Editing a nanobody against an STI1 domain-containing protein

Target, an STI1 domain-containing protein from Spiralia, possibly a single domain: MKETTKAAVAYQKAMELDPNCQEAIDGYRKATMAESSDPESIKRRAMNDPEVQQILGDPAMQMILQQMSKEPAAVREHLKNPEIAAKIQKLMEMGIIAIH

Starting nanobody: EVQLVESGGGLVQAGDSLRLSCTASGRTFSIEYVAWFRQAPGKEREFVSVISLSRGSTDYADSVRGRFSISADSAKNTVYLQMNSLKPEDTAVYYCAVSHAMLRALYPFPQYYGHWGQGTQVTVSS

Predicted structure:
Amino acid sequence: MKETTKAAVAYQKAMELDPNCQEAIDGYRKATMAESSDPESIKRRAMNDPEVQQILGDPAMQMILQQMSKEPAAVREHLKNPEIAAKIQKLMEMGIIAIH
Amino acid sequence: EVQLVESGGGLVQAGDSLRLSCTASGRTFSIEYVAWFRQAPGKEREFVSVISLSRGSTDYADSVRGRFSISADSAKNTVYLQMNSLKPEDTAVYYCAVSHAMLRALYPFPQYYGHWGQGTQVTVSS
């Protein structure tokens, strides 16, 4: 994944050289916040999140998500499992899915 | 249970237009997304377009943006894909798929859809 902006990379490098440089810290926050505000960047970042990738790579989760597309109410039994519920909550928080 | 039937495919020449239809029957209330995918011989299914029936929003693959247009007629339980300025690389079997769930970031990925039509062939000769 190469989508960190040149500006964000430059500020990150400056922080490695001087962790107390407030200008570099502020610049990094601005560069990454501007990138994260773009709708396509938000979706791309969410889908590239390592925890999201781990959740979406789990065959059990893939089956559950497909069941939701067929019958959202059918997922109810799976939500009783705390690990499954936490994974679904993470996907909802990242804006990847929505559930009633 | 949802049943989906695609129609409107055929053989056309480059530059022509076609309109595909995806008609849903059975349990059609609460469908959230209707998407079109296509599969050329020897390739994986790829996303073409999606419409959110609850929100009316649409999206397209970059390869078809500006040439294809997706729309819905809820009275007929039908979603259309208007395909203009067709190219030989648009040749594929076109499938519709539906989801009752809001697949906000997942709608381009075919593995998250549980209901599929059987497909309609589109062939574009040069």

The site spans the target's helices from K43 to V75 and its terminal loop, G95 to H100. The nanobody meets it mostly through CDR3. Numbering is sequential along each chain, with no antibody scheme, and every edited residue belongs to the binder. All structures and outcomes here are computed, not measured. Each variant is made from the working design, the best so far, and compared with it.

1. Q: In CDR3, M102 pairs backbones with target A98, and Y113 makes a backbone hydrogen bond to target Q66. Is M102S/Y113W likely to hurt the interaction? A: No, it is predicted to help, and becomes the working design. S102 keeps the pairing, W113 only grazes the target, and binder S99 gains a hydrogen bond to target S69. Methionine's length seems dispensable, though neither edit can be credited alone.

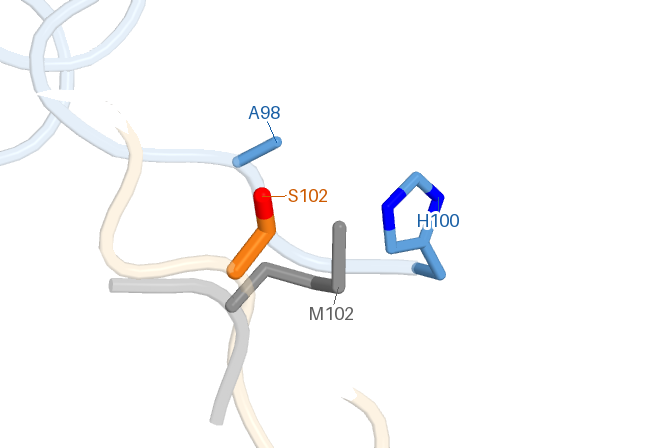
M102S beside target A98 and H100, with the old side chain gray, the new one orange and target residues blue. Each close-up shows one of several predicted models, with close polar atoms joined by dashes; the description keeps to bonds found in a majority of the models.

2. Q: A101 rests against target M68, and G114's backbone bonds to target S69. Does A101M/G114M reduce affinity? A: Yes, predicted affinity falls sharply. M101 reaches target L65, M68, S69 and I97, while M114 meets target Q66 and K70 but loses the backbone bond. The added bulk may displace CDR3.

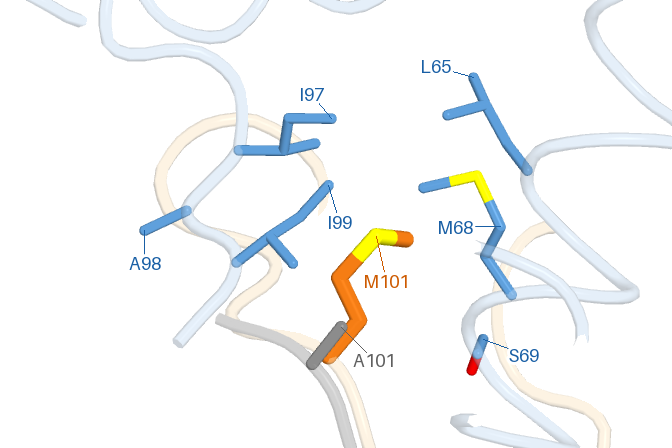
A101M among target L65, M68, S69 and I97.

3. Q: L103 brushes target S69 and I96, while Y112 lies against target Q62 and L65 and bonds to S69. After L103M/Y112W, does the nanobody bind more or less avidly? A: Far less avidly, the prediction suggests. No reliable bound arrangement emerges, so contacts cannot explain the loss.

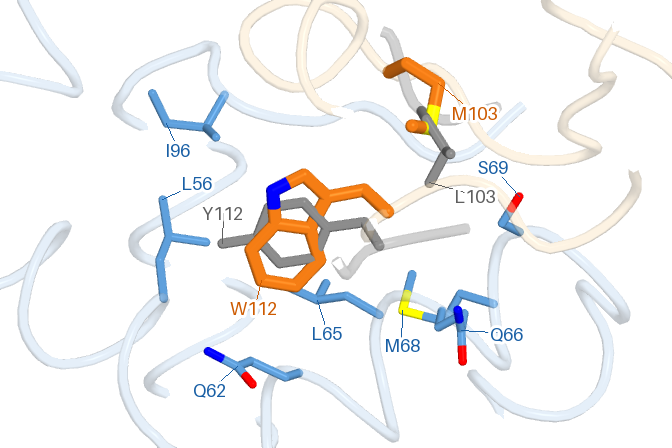
L103M/Y112W near target Q62, L65, S69 and I96.

4. Q: S99 hydrogen-bonds to target S69, and A105 nestles against target K43 and I96, pairing backbones with the latter. Could you say whether S99Y/A105V is likely to hurt? A: Yes, it is expected to hurt badly. The nanobody cannot be placed with confidence, perhaps because one or both positions lack room for a larger side chain.

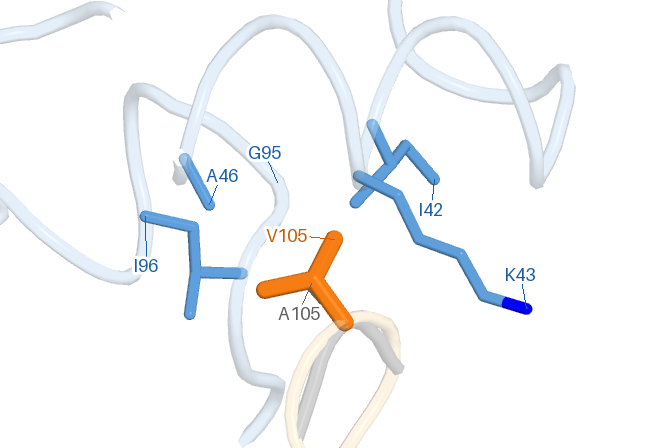
A105V laid onto the earlier pose, near target I42, K43, A46 and I96.

5. Q: S54, in CDR2, has no lasting contact with the target. Does S54R reduce affinity? A: No, predicted affinity rises, and the edit is carried forward. R54 just reaches target H100. Its length may help at this edge of the site, but so light a contact hardly explains the gain.

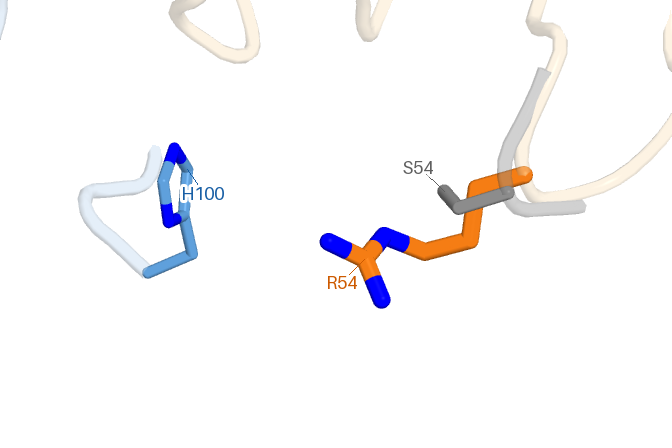
S54R beside target H100.

6. Q: E32, in CDR1, grazes target H100, while S102 and G114 make backbone bonds to target A98 and S69, respectively. After E32P/S102T/G114S, is binding stronger or weaker? A: Much weaker in the prediction, with no dependable complex. Proline, a branched threonine and the loss of glycine each restrict the backbone, so any could distort a loop.

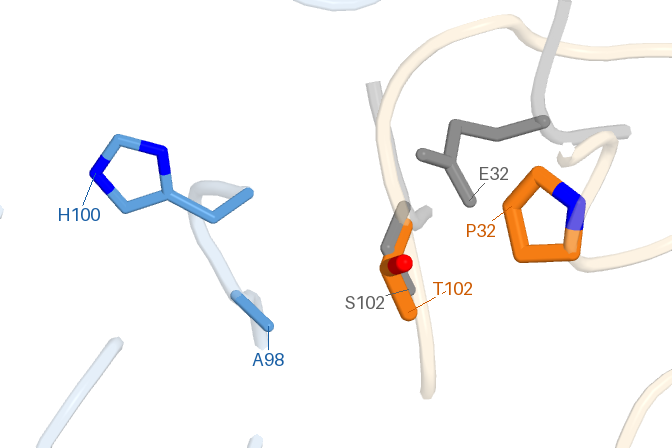
E32P and S102T with target A98 and H100.

7. Q: S102 sits against target A98, backbone bonded to backbone. Would S102F be likely to hurt the interaction? A: Yes, it is predicted to hurt. F102 keeps the same contacts, which leaves the loss unexplained. The ring finds no new partner and may simply add exposed hydrophobic surface.

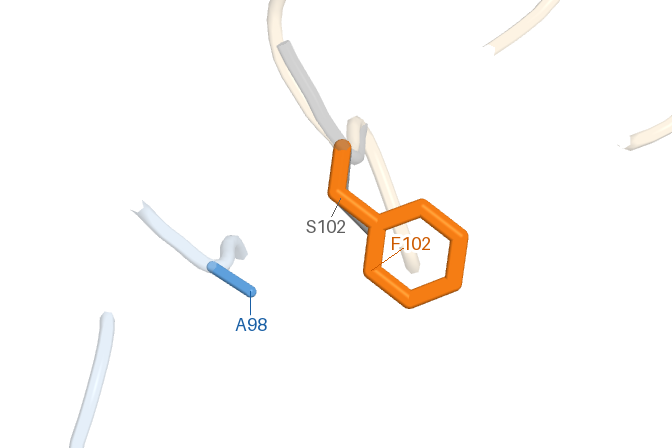
S102F beside target A98.

8. Q: F109, in CDR3, leans on target M47. Does F109Y lower affinity? A: No, computed affinity seems steady, and the working design keeps F109. Tyrosine meets the same methionine, suggesting that the ring makes the contact and the hydroxyl adds little.

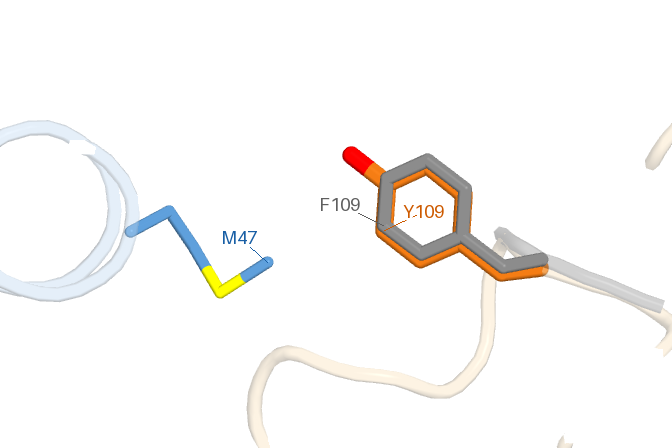
F109Y beside target M47.

9. Q: V98 skims target S69, to which G114's backbone bonds. After V98I/G114N, does the nanobody bind more or less avidly? A: Much less avidly, by prediction, and its placement is uncertain. Every replacement of G114 so far accompanies a large loss, hinting that glycine's size or flexibility matters, though none was made alone.

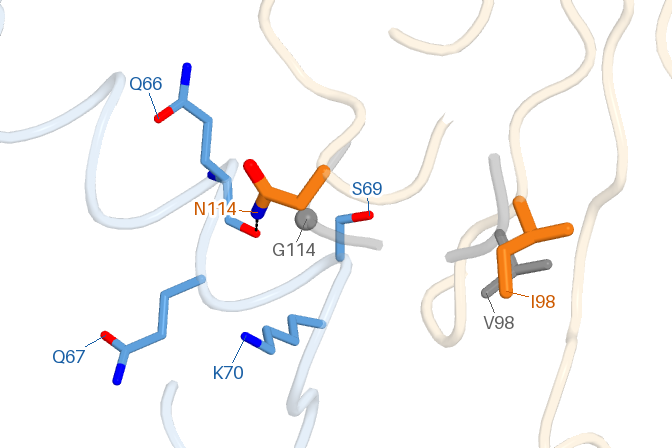
V98I/G114N near target Q66, Q67, S69 and K70.

10. Q: L106 sits among the hydrophobic target residues M47, L56, I96 and I97. Is L106M likely to harm the interaction? A: Yes, the modelled harm is large. M106 keeps L56 and I96 but loses M47 and I97, and binder A105 also leaves M47. Branched leucine probably fills this hollow better than a flexible, linear chain.

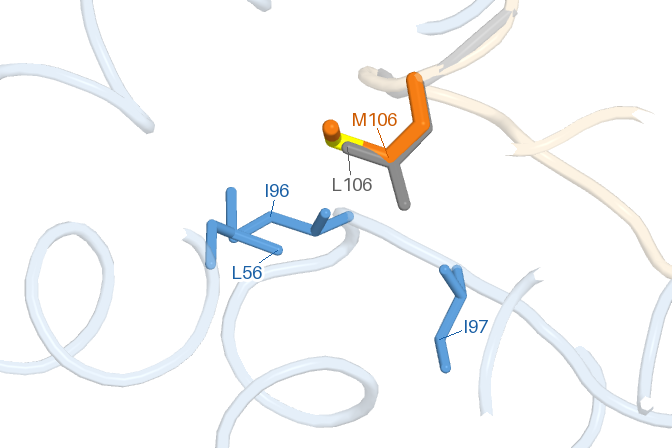
L106M with target L56, I96 and I97, the old binder laid onto the new pose.

11. Q: E32 brushes target H100, A101 touches target M68, and H115 lies against target K70 and bonds to its backbone. Does E32M/A101K/H115Y reduce affinity? A: Yes, predicted affinity drops steeply, and no trustworthy arrangement appears. A lysine charge beside hydrophobic M68 could be costly, but the three edits cannot be separated.

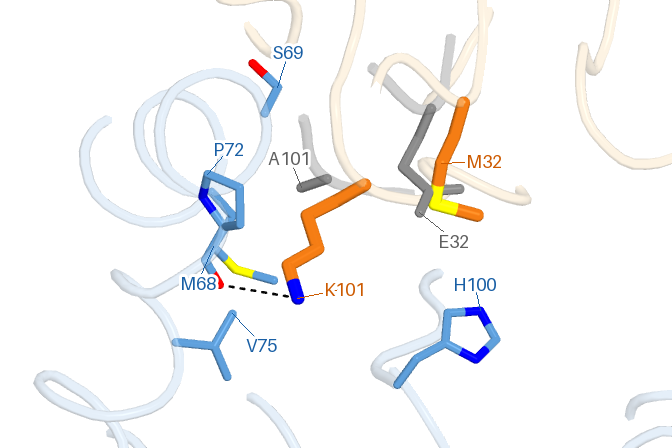
E32M and A101K near target M68, S69, P72, V75 and H100.

12. Q: L106 occupies its hydrophobic hollow, and H115 bonds to the backbone of target K70. After L106M/H115I, is binding tighter or looser? A: Far looser, as computed. M106 again loses target M47 and I97, while I115 touches K70 without the hydrogen bond. Since L106M is damaging alone, the cost of H115I is unclear.

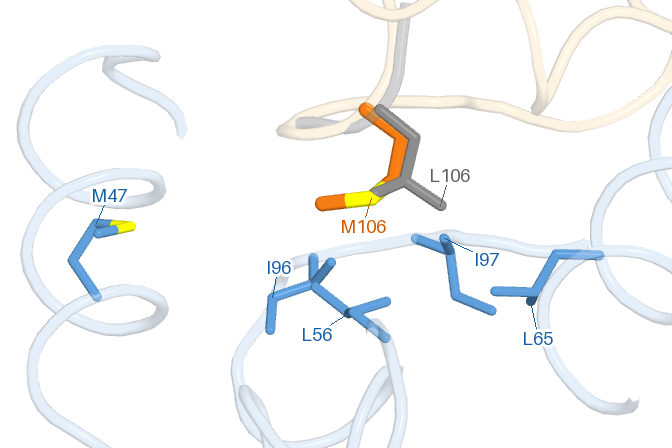
L106M among target M47, L56, L65, I96 and I97.

13. Q: A101 contacts target M68, and L103 lightly touches target I96. Would you expect A101Y/L103F to hurt? A: Yes, the predicted interaction weakens. Y101 bonds to the backbone of target L65 and spreads over M68, S69 and I97, while F103 meets S69. However, binder S99 and H115 lose their hydrogen bonds. Accommodating the rings may cost more than their contacts repay.

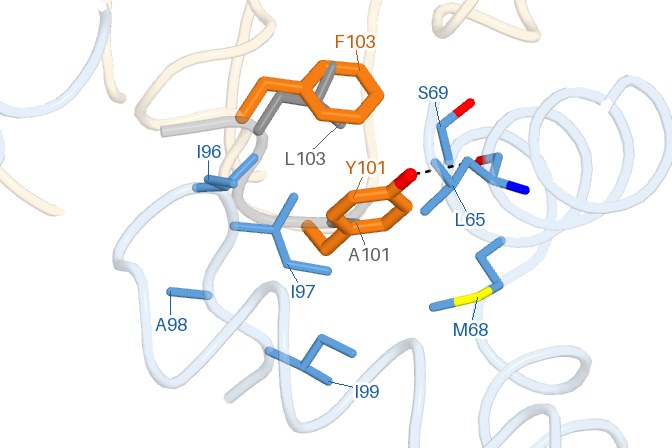
A101Y/L103F near target L65, M68, S69 and I97, the old binder laid onto the new pose.

14. Q: R104 and A105 both contact target K43 and pair backbones with target I96, while W113 skims target Q66 and S69. Does R104Y/A105W/W113L reduce affinity? A: Yes, modelled affinity decreases greatly. Y104 keeps its pairing, W105 loses its own, and L113 remains peripheral. Binder L106 also parts from target I97. Tryptophan at 105 may wedge the backbones apart, though the other edits could contribute.

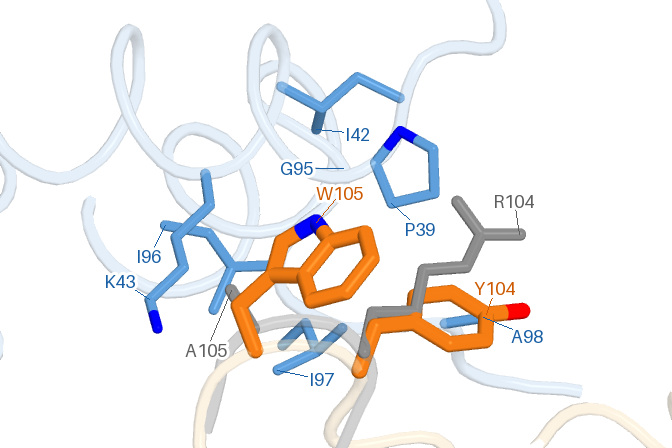
R104Y and A105W near target K43, I96, I97 and A98.

15. Q: A101 touches target M68, F109 target M47, and Y112 target Q62, L65 and S69. After A101I/F109Y/Y112F, does the nanobody bind more or less avidly? A: More avidly, the prediction says, and all three edits enter the working design. I101 adds target S69 and I99, F112 adds target L56, and Y109 only brushes M47. Better hydrophobic packing plausibly outweighs the hydrogen bonds lost by binder S99 and H115. F109Y alone was neutral, which points to one or both of the other edits.

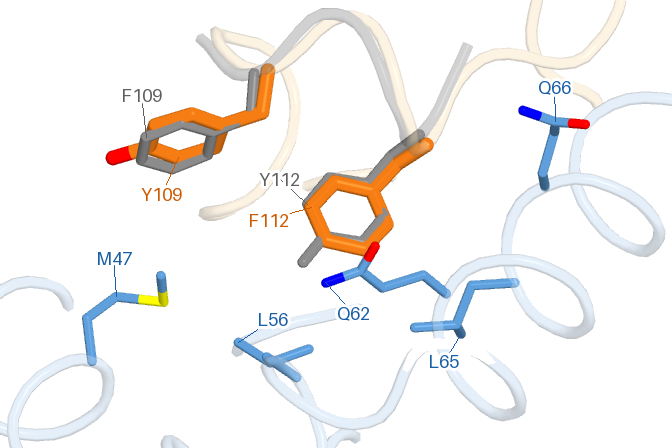
F109Y and Y112F with target M47, L56, Q62, L65 and Q66.

16. Q: S99 now rests on target S69 without a hydrogen bond. Is S99N likely to hurt the interaction? A: Yes, it is predicted to hurt severely. N99 still touches S69, but binder I101 no longer does. That small change explains little, though it suggests a tight space.

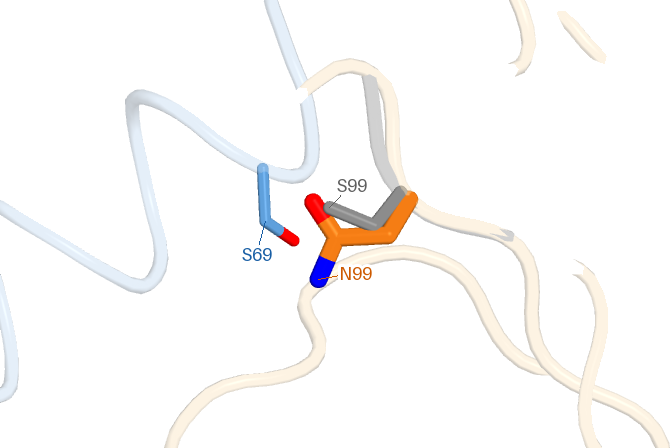
S99N beside target S69.

17. Q: L106 still contacts target M47, L56, I96 and I97. Does L106F lower affinity? A: Yes, expected affinity falls a long way. F106 gains target A46 but, like methionine, gives up M47 and I97. This hollow apparently selects for shape as well as hydrophobicity.

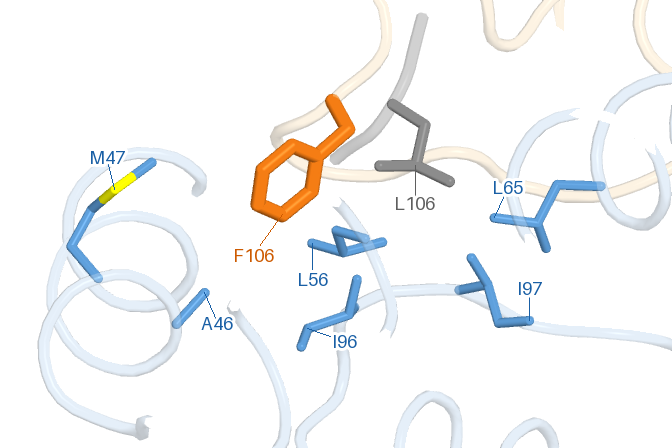
L106F among target A46, M47, L56, I96 and I97.

18. Q: S99 lies against target S69, L103 grazes target I96 and I97, and Y107 just reaches target K43. After S99D/L103I/Y107S, is binding stronger or weaker? A: Far weaker in the computation, which yields no credible placement. Aspartate may crowd position 99 as asparagine seems to, while adding a charge, but its effect is not isolated.

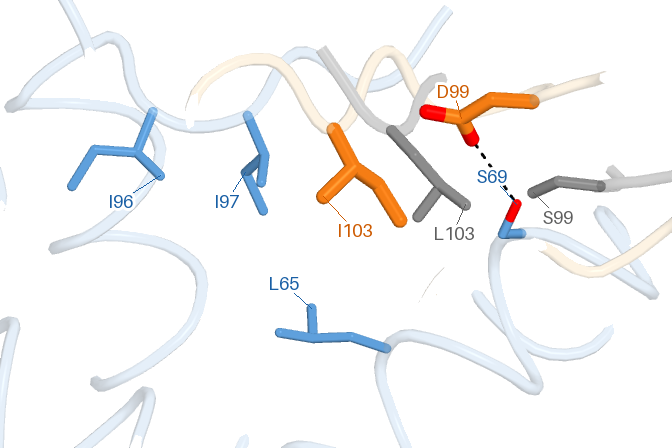
S99D and L103I near target L65, S69, I96 and I97.

The best design overall is variant 15, which carries S54R/A101I/M102S/F109Y/Y112F/Y113W and is predicted to bind far better than the starting nanobody.

Final sequence: EVQLVESGGGLVQAGDSLRLSCTASGRTFSIEYVAWFRQAPGKEREFVSVISLRRGSTDYADSVRGRFSISADSAKNTVYLQMNSLKPEDTAVYYCAVSHISLRALYPYPQFWGHWGQGTQVTVSS

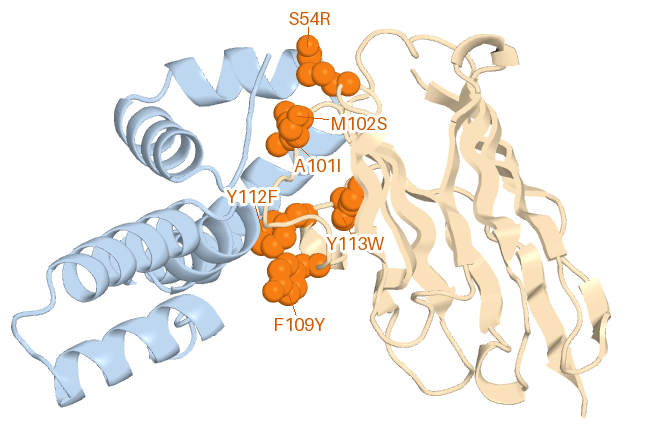
The whole final complex, with the target pale blue, the binder pale orange and side chains that differ from the start as orange spheres.

What does this target want from a binder? The predictions favor a CDR3 that lies close enough to hydrogen-bond through its backbone: binder H100, F112 and G114 to target S69, Q111 to target Q66, S102 to target A98, and R104 and A105 to target I96. At the edges, binder R27 forms a salt bridge with target E71, and a long arginine at 54 reaches target H100.

For packing, they favor hydrophobic side chains of particular shapes. Leucine at binder position 106 is the clearest case, set among target M47, L56, I96 and I97. Isoleucine at 101, against target M68 and I99, and phenylalanine at 112, against target L56 and L65, are supported together. Position 109 accepts either phenylalanine or tyrosine.

Elsewhere they favor small residues: serine at 99 and 102 and, on the weaker evidence of combined edits, alanine at 105 and glycine at 114. They argue against adding bulk at those positions, and against trading L106 for methionine or phenylalanine, however conservative the swap looks.